The surface covered by this nanobody (VHH) lay on a GspH/FimT family protein from Pseudomonas aeruginosa. It consisted mostly of loops, bordered by strands and a stretch of helix.

Target sequence: MSRATRDSLTSHLMAARASSIQNGVIIEVCGSGDGSTCSEEWHLGWFSRNDRSQQILARHENTSRTDIHWRGFDKRLRYLPNGTSPTGNGRFFECKDDRIEWQLVLNRQGRLRVAGKSENKKLSYLCSRR

Starting binder sequence: QVQLVESGGALVQPGGSLRLSCAASGFTFPIDVMRWYRQAPGKEREWVAGMDVIIGATSYEDSVKGRFTISRDDARNTVYLQMNSLKPEDTAVYYCNVYGPRDYWGQGTQVTVSS

The predicted pose of the binder on its target:
Amino acid sequence: MSRATRDSLTSHLMAARASSIQNGVIIEVCGSGDGSTCSEEWHLGWFSRNDRSQQILARHENTSRTDIHWRGFDKRLRYLPNGTSPTGNGRFFECKDDRIEWQLVLNRQGRLRVAGKSENKKLSYLCSRR
Amino acid sequence: QVQLVESGGALVQPGGSLRLSCAASGFTFPIDVMRWYRQAPGKEREWVAGMDVIIGATSYEDSVKGRFTISRDDARNTVYLQMNSLKPEDTAVYYCNVYGPRDYWGQGTQVTVSS
Repeated sequence: MSRATRDSLTSHLMAARASSIQNGVIIEVCGSGDGSTCSEEWHLGWFSRNDRSQQILARHENTSRTDIHWRGFDKRLRYLPNGTSPTGNGRFFECKDDRIEWQLVLNRQGRLRVAGKSENKKLSYLCSRR
Repeated sequence: QVQLVESGGALVQPGGSLRLSCAASGFTFPIDVMRWYRQAPGKEREWVAGMDVIIGATSYEDSVKGRFTISRDDARNTVYLQMNSLKPEDTAVYYCNVYGPRDYWGQGTQVTVSS
């Protein structure tokens, strides 16, 4: 279930980036509980939208309720028309029992990588609730 | 205790400059990203700038790019926001943020740009 959620998020982000490039627009990606309001509630779902027009491109409801977080420069992730992400030094990660199950690391060029087990172990403090 | 302390907010004229400081103390985990937010009266808190303190990468909100510069004191967990060419729309309470096991916020420092 958590791998399926990670893969869905990966696909959503790749599609958002492709859209920003193809259409020459800024695309925002936000966590959201209602699919239209930008929030930090990634565990409930996420959506992508055109920044200027506010048109929603895609939505995903996180029905598995995996505990997903985004840690970056802003609560939103934005793709520019050239495919870069100015807030892209950041990471998505899933917390389970105070440990990271997986991470997707986004760089400023808008590229994603899956973090290895050692990196996940080192950063598991991000899942502490103290 | 974990603390973030902002300082340097003041009343300035349009076109003026200010330097804000954010000092972090009491953290028991590595700090990897420090951020500046601001909140104008009647508006939502908005992101202004951020720094990945490990690699020194920075990013800025479009309306402040070229006018604001975030920097770091490597010897201390202190981040600065140099604000140049200030405009009335920059008037806000400025907050420092550190992202760890949860979000940590300072109390804020008031910046007022008035003509």

All structures and outcomes were computed, and none was measured experimentally. Numbering is sequential along each chain and follows no antibody scheme.

## Round 1: Positions 50, 100 and 101

Once p.Gly50Ile + p.Gly100Glu + p.Pro101Ile was introduced, predicted binding weakened. The original residues, one in CDR2 and two in CDR3, had only grazed target Phe73, Arg71 and Ser128, respectively. The variant could not be placed reliably, and no single mutation could be blamed.

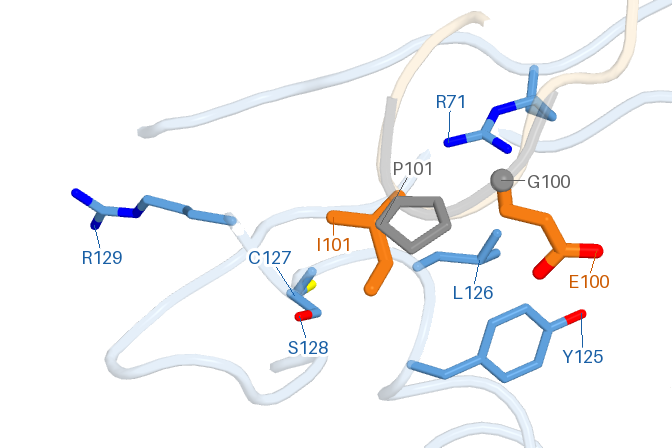
Mutations p.Gly100Glu + p.Pro101Ile are overlaid on the earlier pose near target Arg71 and Ser128, with old side chains gray, new ones orange and target residues blue. Each close-up shows one of several predicted models, with close polar atoms joined by dashes; a bond that most other predictions lack is treated as absent in the text.

## Round 2: Arginine at 50

The p.Gly50Arg variant was predicted to lose affinity and had no dependable pose. Binder Gly50 lay beside target Phe73, where a long, charged side chain may have been hard to accommodate.

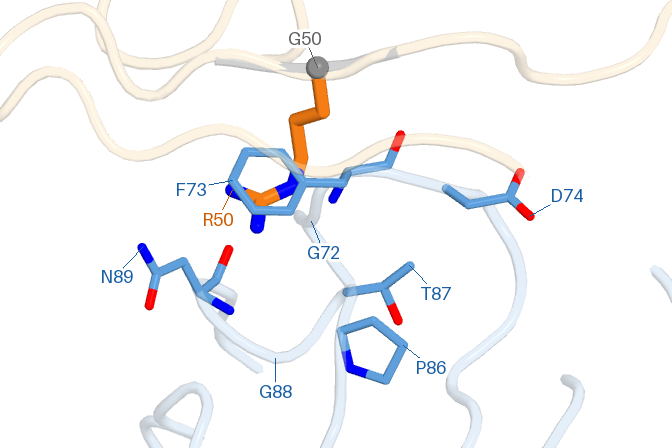
Mutation p.Gly50Arg is overlaid on the earlier pose near target Phe73 and Asp74.

## Round 3: Tyrosine at 50

Against the parent sequence, still the starting design, p.Gly50Tyr gave a poorer predicted binder. Tyrosine could in principle stack against target Phe73, but no convincing complex emerged, suggesting too little room for a second ring.

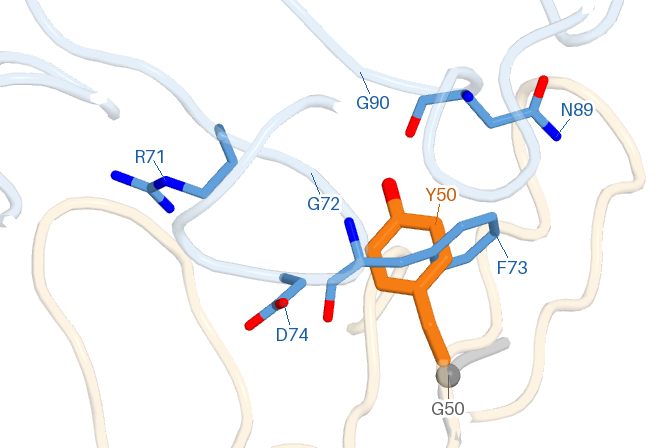
Mutation p.Gly50Tyr is overlaid on the earlier pose near target Phe73 and Asn89.

## Round 4: Glutamate at 55

The CDR2 mutation p.Ile55Glu greatly strengthened predicted binding and entered the parent sequence. Isoleucine had brushed target Asn89, while glutamate just reached target Arg113. A backbone hydrogen bond to target Arg71 also passed from binder Tyr99 to Pro101. An acid plausibly suited this arginine-rich surface, although these modest contacts did not explain so large a gain.

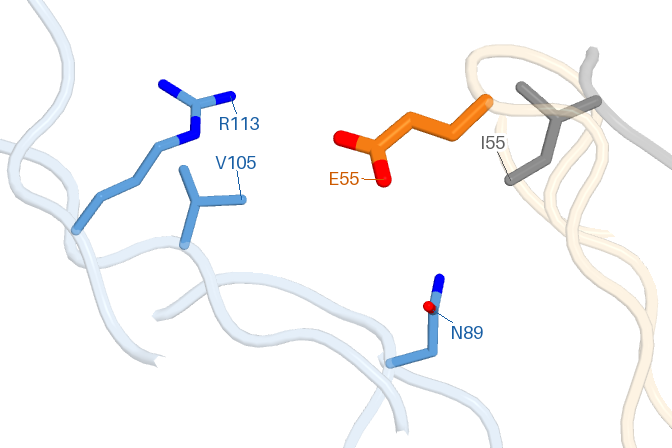
Mutation p.Ile55Glu is shown with target Asn89 and Arg113.

## Round 5: Isoleucine at 50

With p.Gly50Ile alone, computed binding fell far below that of the new parent sequence. Glycine's light touch on target Phe73 gave way to an uncertain pose. Branched, aromatic and charged replacements had all fared badly, pointing to size as the likely problem.

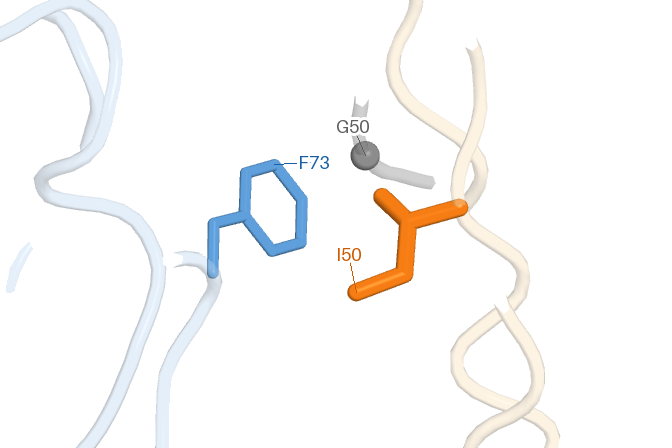
Mutation p.Gly50Ile is shown with target Phe73.

## Round 6: Positions 30, 100 and 101

Compared with the parent sequence, p.Pro30Trp + p.Gly100Ile + p.Pro101Val was predicted to reduce affinity sharply. In CDR1, Pro30 had rested against target Tyr125 and hydrogen-bonded to it through the backbone. Tryptophan scarcely reached that ring, and binder Phe29 lost its packing there too. In CDR3, both backbone bonds to target Arg71 disappeared, although Val101 met target Arg130. Replacing two prolines and a glycine may have reshaped both loops.

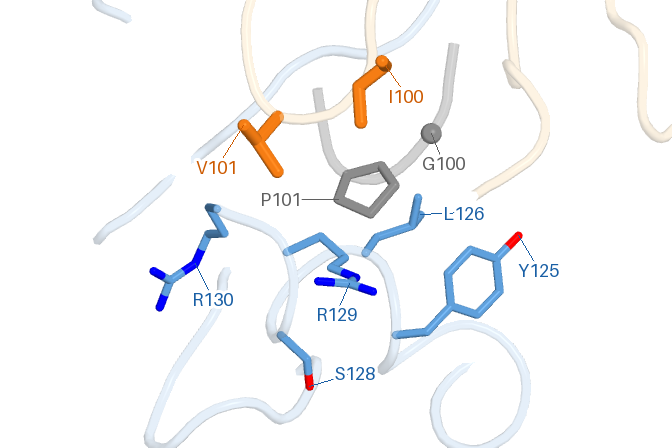
Mutations p.Gly100Ile + p.Pro101Val are shown with target Tyr125, Arg129 and Arg130.

## Round 7: Positions 50, 57 and 99

Once p.Gly50Leu + p.Ala57Tyr + p.Tyr99His was introduced, the nanobody became a much weaker predicted binder. Binder Gly50 and Ala57 had skimmed target Phe73, while Tyr99 had leaned on target Arg71 and Gly72 and bonded to the Trp70 backbone. The new pose was unreliable. Earlier rounds made bulk at position 50 a suspect, without clearing the other mutations.

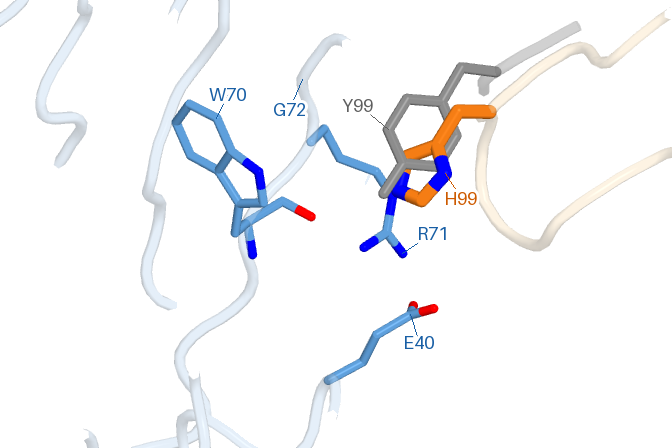
Mutation p.Tyr99His is overlaid on the earlier pose near target Trp70, Arg71 and Gly72.

## Round 8: Asparagine at 52

The p.Asp52Asn variant made a large gain in predicted affinity and became the parent sequence. Both CDR2 residues packed against target Phe73, but where aspartate had hydrogen-bonded to target Asn89, asparagine bonded to the backbones of both Arg71 and Asn89. The likely advantage was that an amide can donate hydrogen bonds to backbone carbonyls, which a carboxylate cannot.

Binder Asp32 also gained salt bridges to target Arg71 and Arg129. Binder Phe29 and Pro30 stopped packing against target Tyr125, and binder Gly100 lost its bond to Arg71.

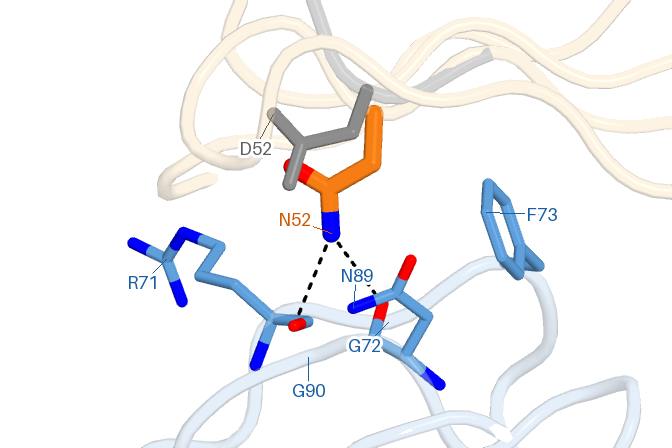
Mutation p.Asp52Asn is shown with target Arg71, Phe73 and Asn89, the old binder overlaid on the new pose.

## Round 9: Isoleucine at 55

Against the parent sequence, the reversion p.Glu55Ile left a far poorer predicted binder. By now Glu55 lay against target Asn89 and Gly90 and formed a salt bridge with Arg91, whereas isoleucine merely grazed Asn89. Bridges from binder Asp32 to target Arg129 and from binder Arg35 to target Glu40 also vanished. This supported charge pairing as the reason glutamate helped.

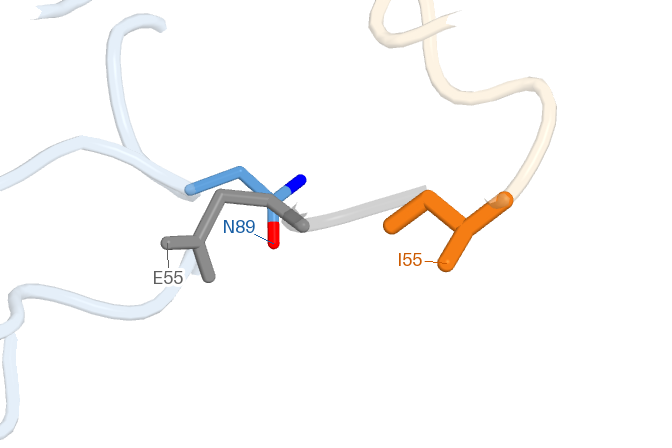
Mutation p.Glu55Ile is shown with target Asn89, the old binder overlaid on the new pose.

## Round 10: Positions 29, 32 and 99

Across CDR1 and CDR3, p.Phe29Asp + p.Asp32Leu + p.Tyr99Arg left predicted binding about the same and was not kept. Binder Asp29 met target Tyr125, and Leu32 packed against target Arg71 and Leu126 without aspartate's salt bridges. Binder Arg99 took over the bridge to target Glu40 from binder Arg35, but sat near the similarly charged target Arg71. Gains and losses may have cancelled.

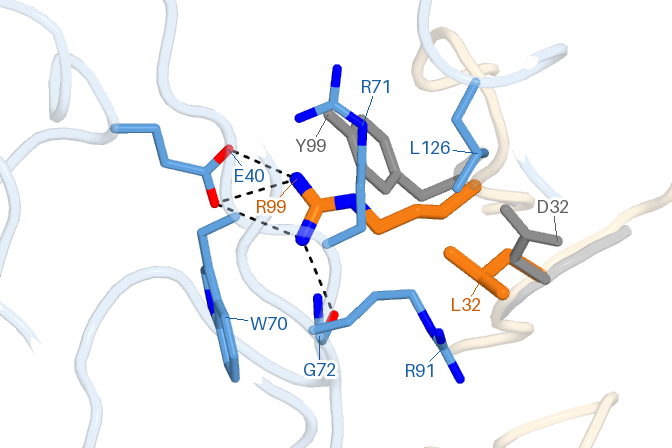
Mutations p.Asp32Leu + p.Tyr99Arg are shown with target Glu40, Arg71 and Leu126, the old binder overlaid on the new pose.

## Round 11: Glutamine at 59

With p.Ser59Gln in CDR2, computed binding went down. Glutamine still touched target Phe73 but lost serine's hydrogen bond to the target Pro86 backbone. Bonds from binder Asn52 to target Asn89 and from binder Thr58 to target Arg108 also went. The short hydroxyl probably fitted the spacing better.

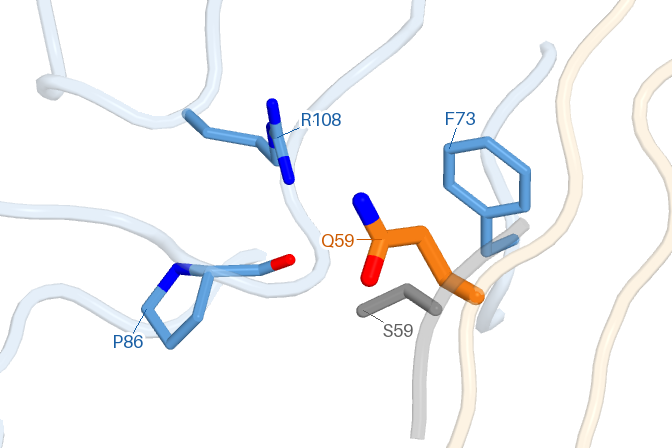
Mutation p.Ser59Gln is shown with target Phe73, Pro86 and Arg108.

## Round 12: Positions 29, 52 and 99

Compared with the parent sequence, p.Phe29Tyr + p.Asn52Asp + p.Tyr99Leu was predicted to reduce affinity. Binder Tyr29 settled against target Arg129, which lost its bridge to binder Asp32. Leu99 kept contact with target Arg71 but not Glu40, and Asp52 lacked asparagine's bonds to the target backbone. Round 8 made that reversion a likely contributor, though it was not isolated here.

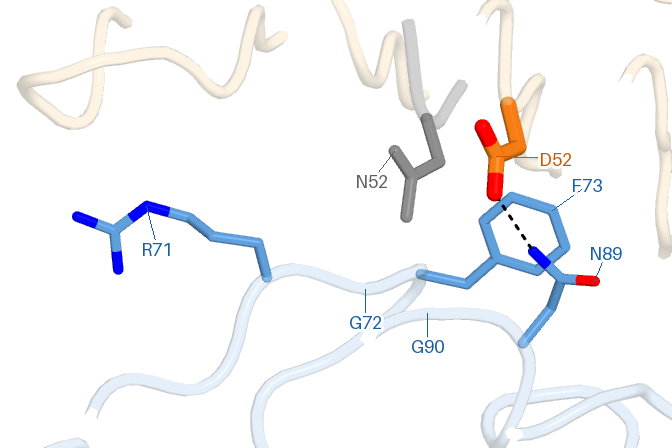
Mutation p.Asn52Asp is shown with target Arg71, Phe73 and Asn89.

## Round 13: Serine at 33

Once p.Val33Ser was introduced into CDR1, modelled binding weakened. Valine had packed against target Arg71, while serine only brushed Gly72. Binder Arg35 and Asn52 lost their bonds to the backbone of target Gly72 and Arg71, respectively, so valine's nonpolar bulk may have steadied this network.

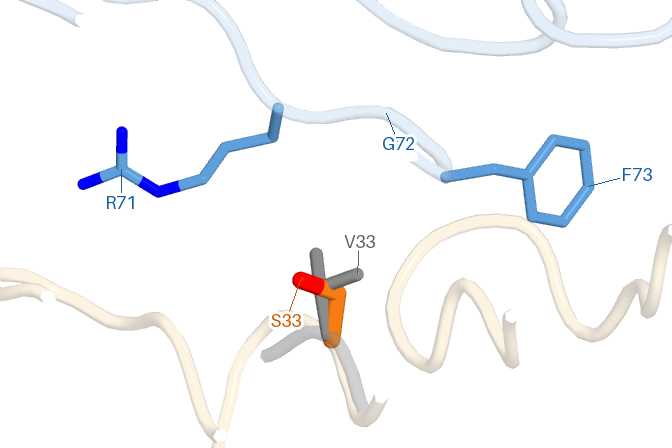
Mutation p.Val33Ser is shown with target Arg71, Gly72 and Phe73.

## Round 14: Positions 99, 102 and 103

The CDR3 variant p.Tyr99Leu + p.Arg102Gly + p.Asp103Ser gained predicted affinity and became the parent sequence. Leu99 retained packing against target Arg71, and position 102 made no lasting contact before or after. Ser103 hydrogen-bonded to target Glu40, whereas aspartate had lacked a steady partner. New backbone-mediated bonds joined binder Arg35, Tyr37 and Gly100 to target Asp74, Lys75 and Arg71, respectively. Removing an acid near Glu40 may have helped, but the credit belonged to the set.

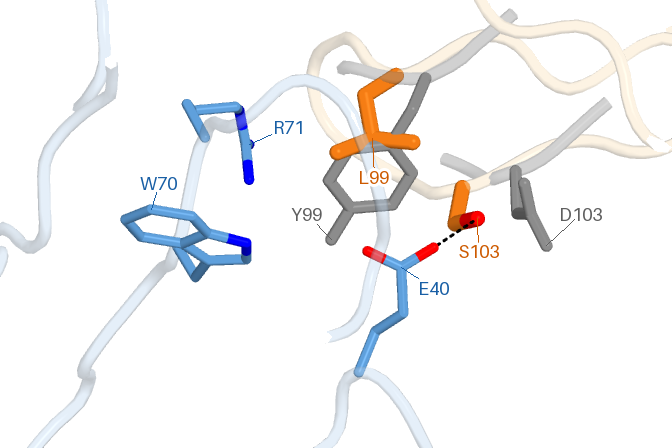
Mutations p.Tyr99Leu + p.Asp103Ser are shown with target Glu40 and Arg71.

## Round 15: Serine at 57

Against the parent sequence, p.Ala57Ser in CDR2 left predicted binding essentially unchanged and was not kept. Packing against target Phe73 gave way to a hydrogen bond with target Asn89, while binder Arg35 lost its bond to the target Asp74 backbone. The exchange appeared roughly even.

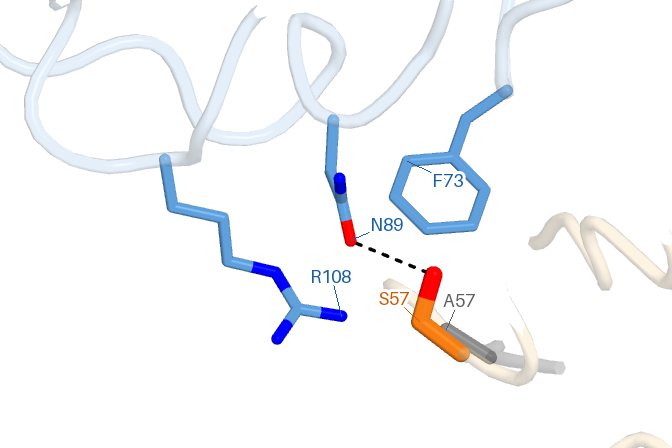
Mutation p.Ala57Ser is shown with target Phe73 and Asn89.

## The resulting design

The best design came from round 14 and was predicted to bind far better than the start, with a confidently modelled interface. It carried p.Asp52Asn + p.Ile55Glu + p.Tyr99Leu + p.Arg102Gly + p.Asp103Ser.

Final binder sequence: QVQLVESGGALVQPGGSLRLSCAASGFTFPIDVMRWYRQAPGKEREWVAGMNVIEGATSYEDSVKGRFTISRDDARNTVYLQMNSLKPEDTAVYYCNVLGPGSYWGQGTQVTVSS

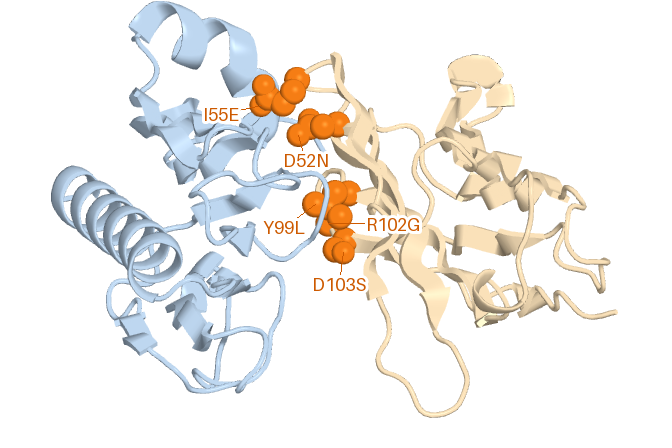
The final complex is shown with the target pale blue, the binder pale orange and side chains that differ from the start as orange spheres.

## What the predictions favored

The modelled interface centered on target Arg71 through Asp74. Binder Arg35 and framework residues Tyr37 and Trp47 held this stretch through packing and hydrogen bonds, though none was mutated. The clearest preferences lay in CDR2: a neutral amide at 52 to bond with the target backbone, and an acid at 55 facing target Arg91. The predictions also favored nonpolar valine at binder position 33 and a short hydroxyl at 59.

Binder Leu99, Gly102 and Ser103 were supported only as a group. Position 57 accepted alanine or serine, and binder Asp32, despite its salt bridges, could be replaced alongside other mutations. The predictions argued against any bulky replacement for binder Gly50 beside target Phe73, and against exchanging binder Pro30, Gly100 and Pro101 together for larger hydrophobic residues.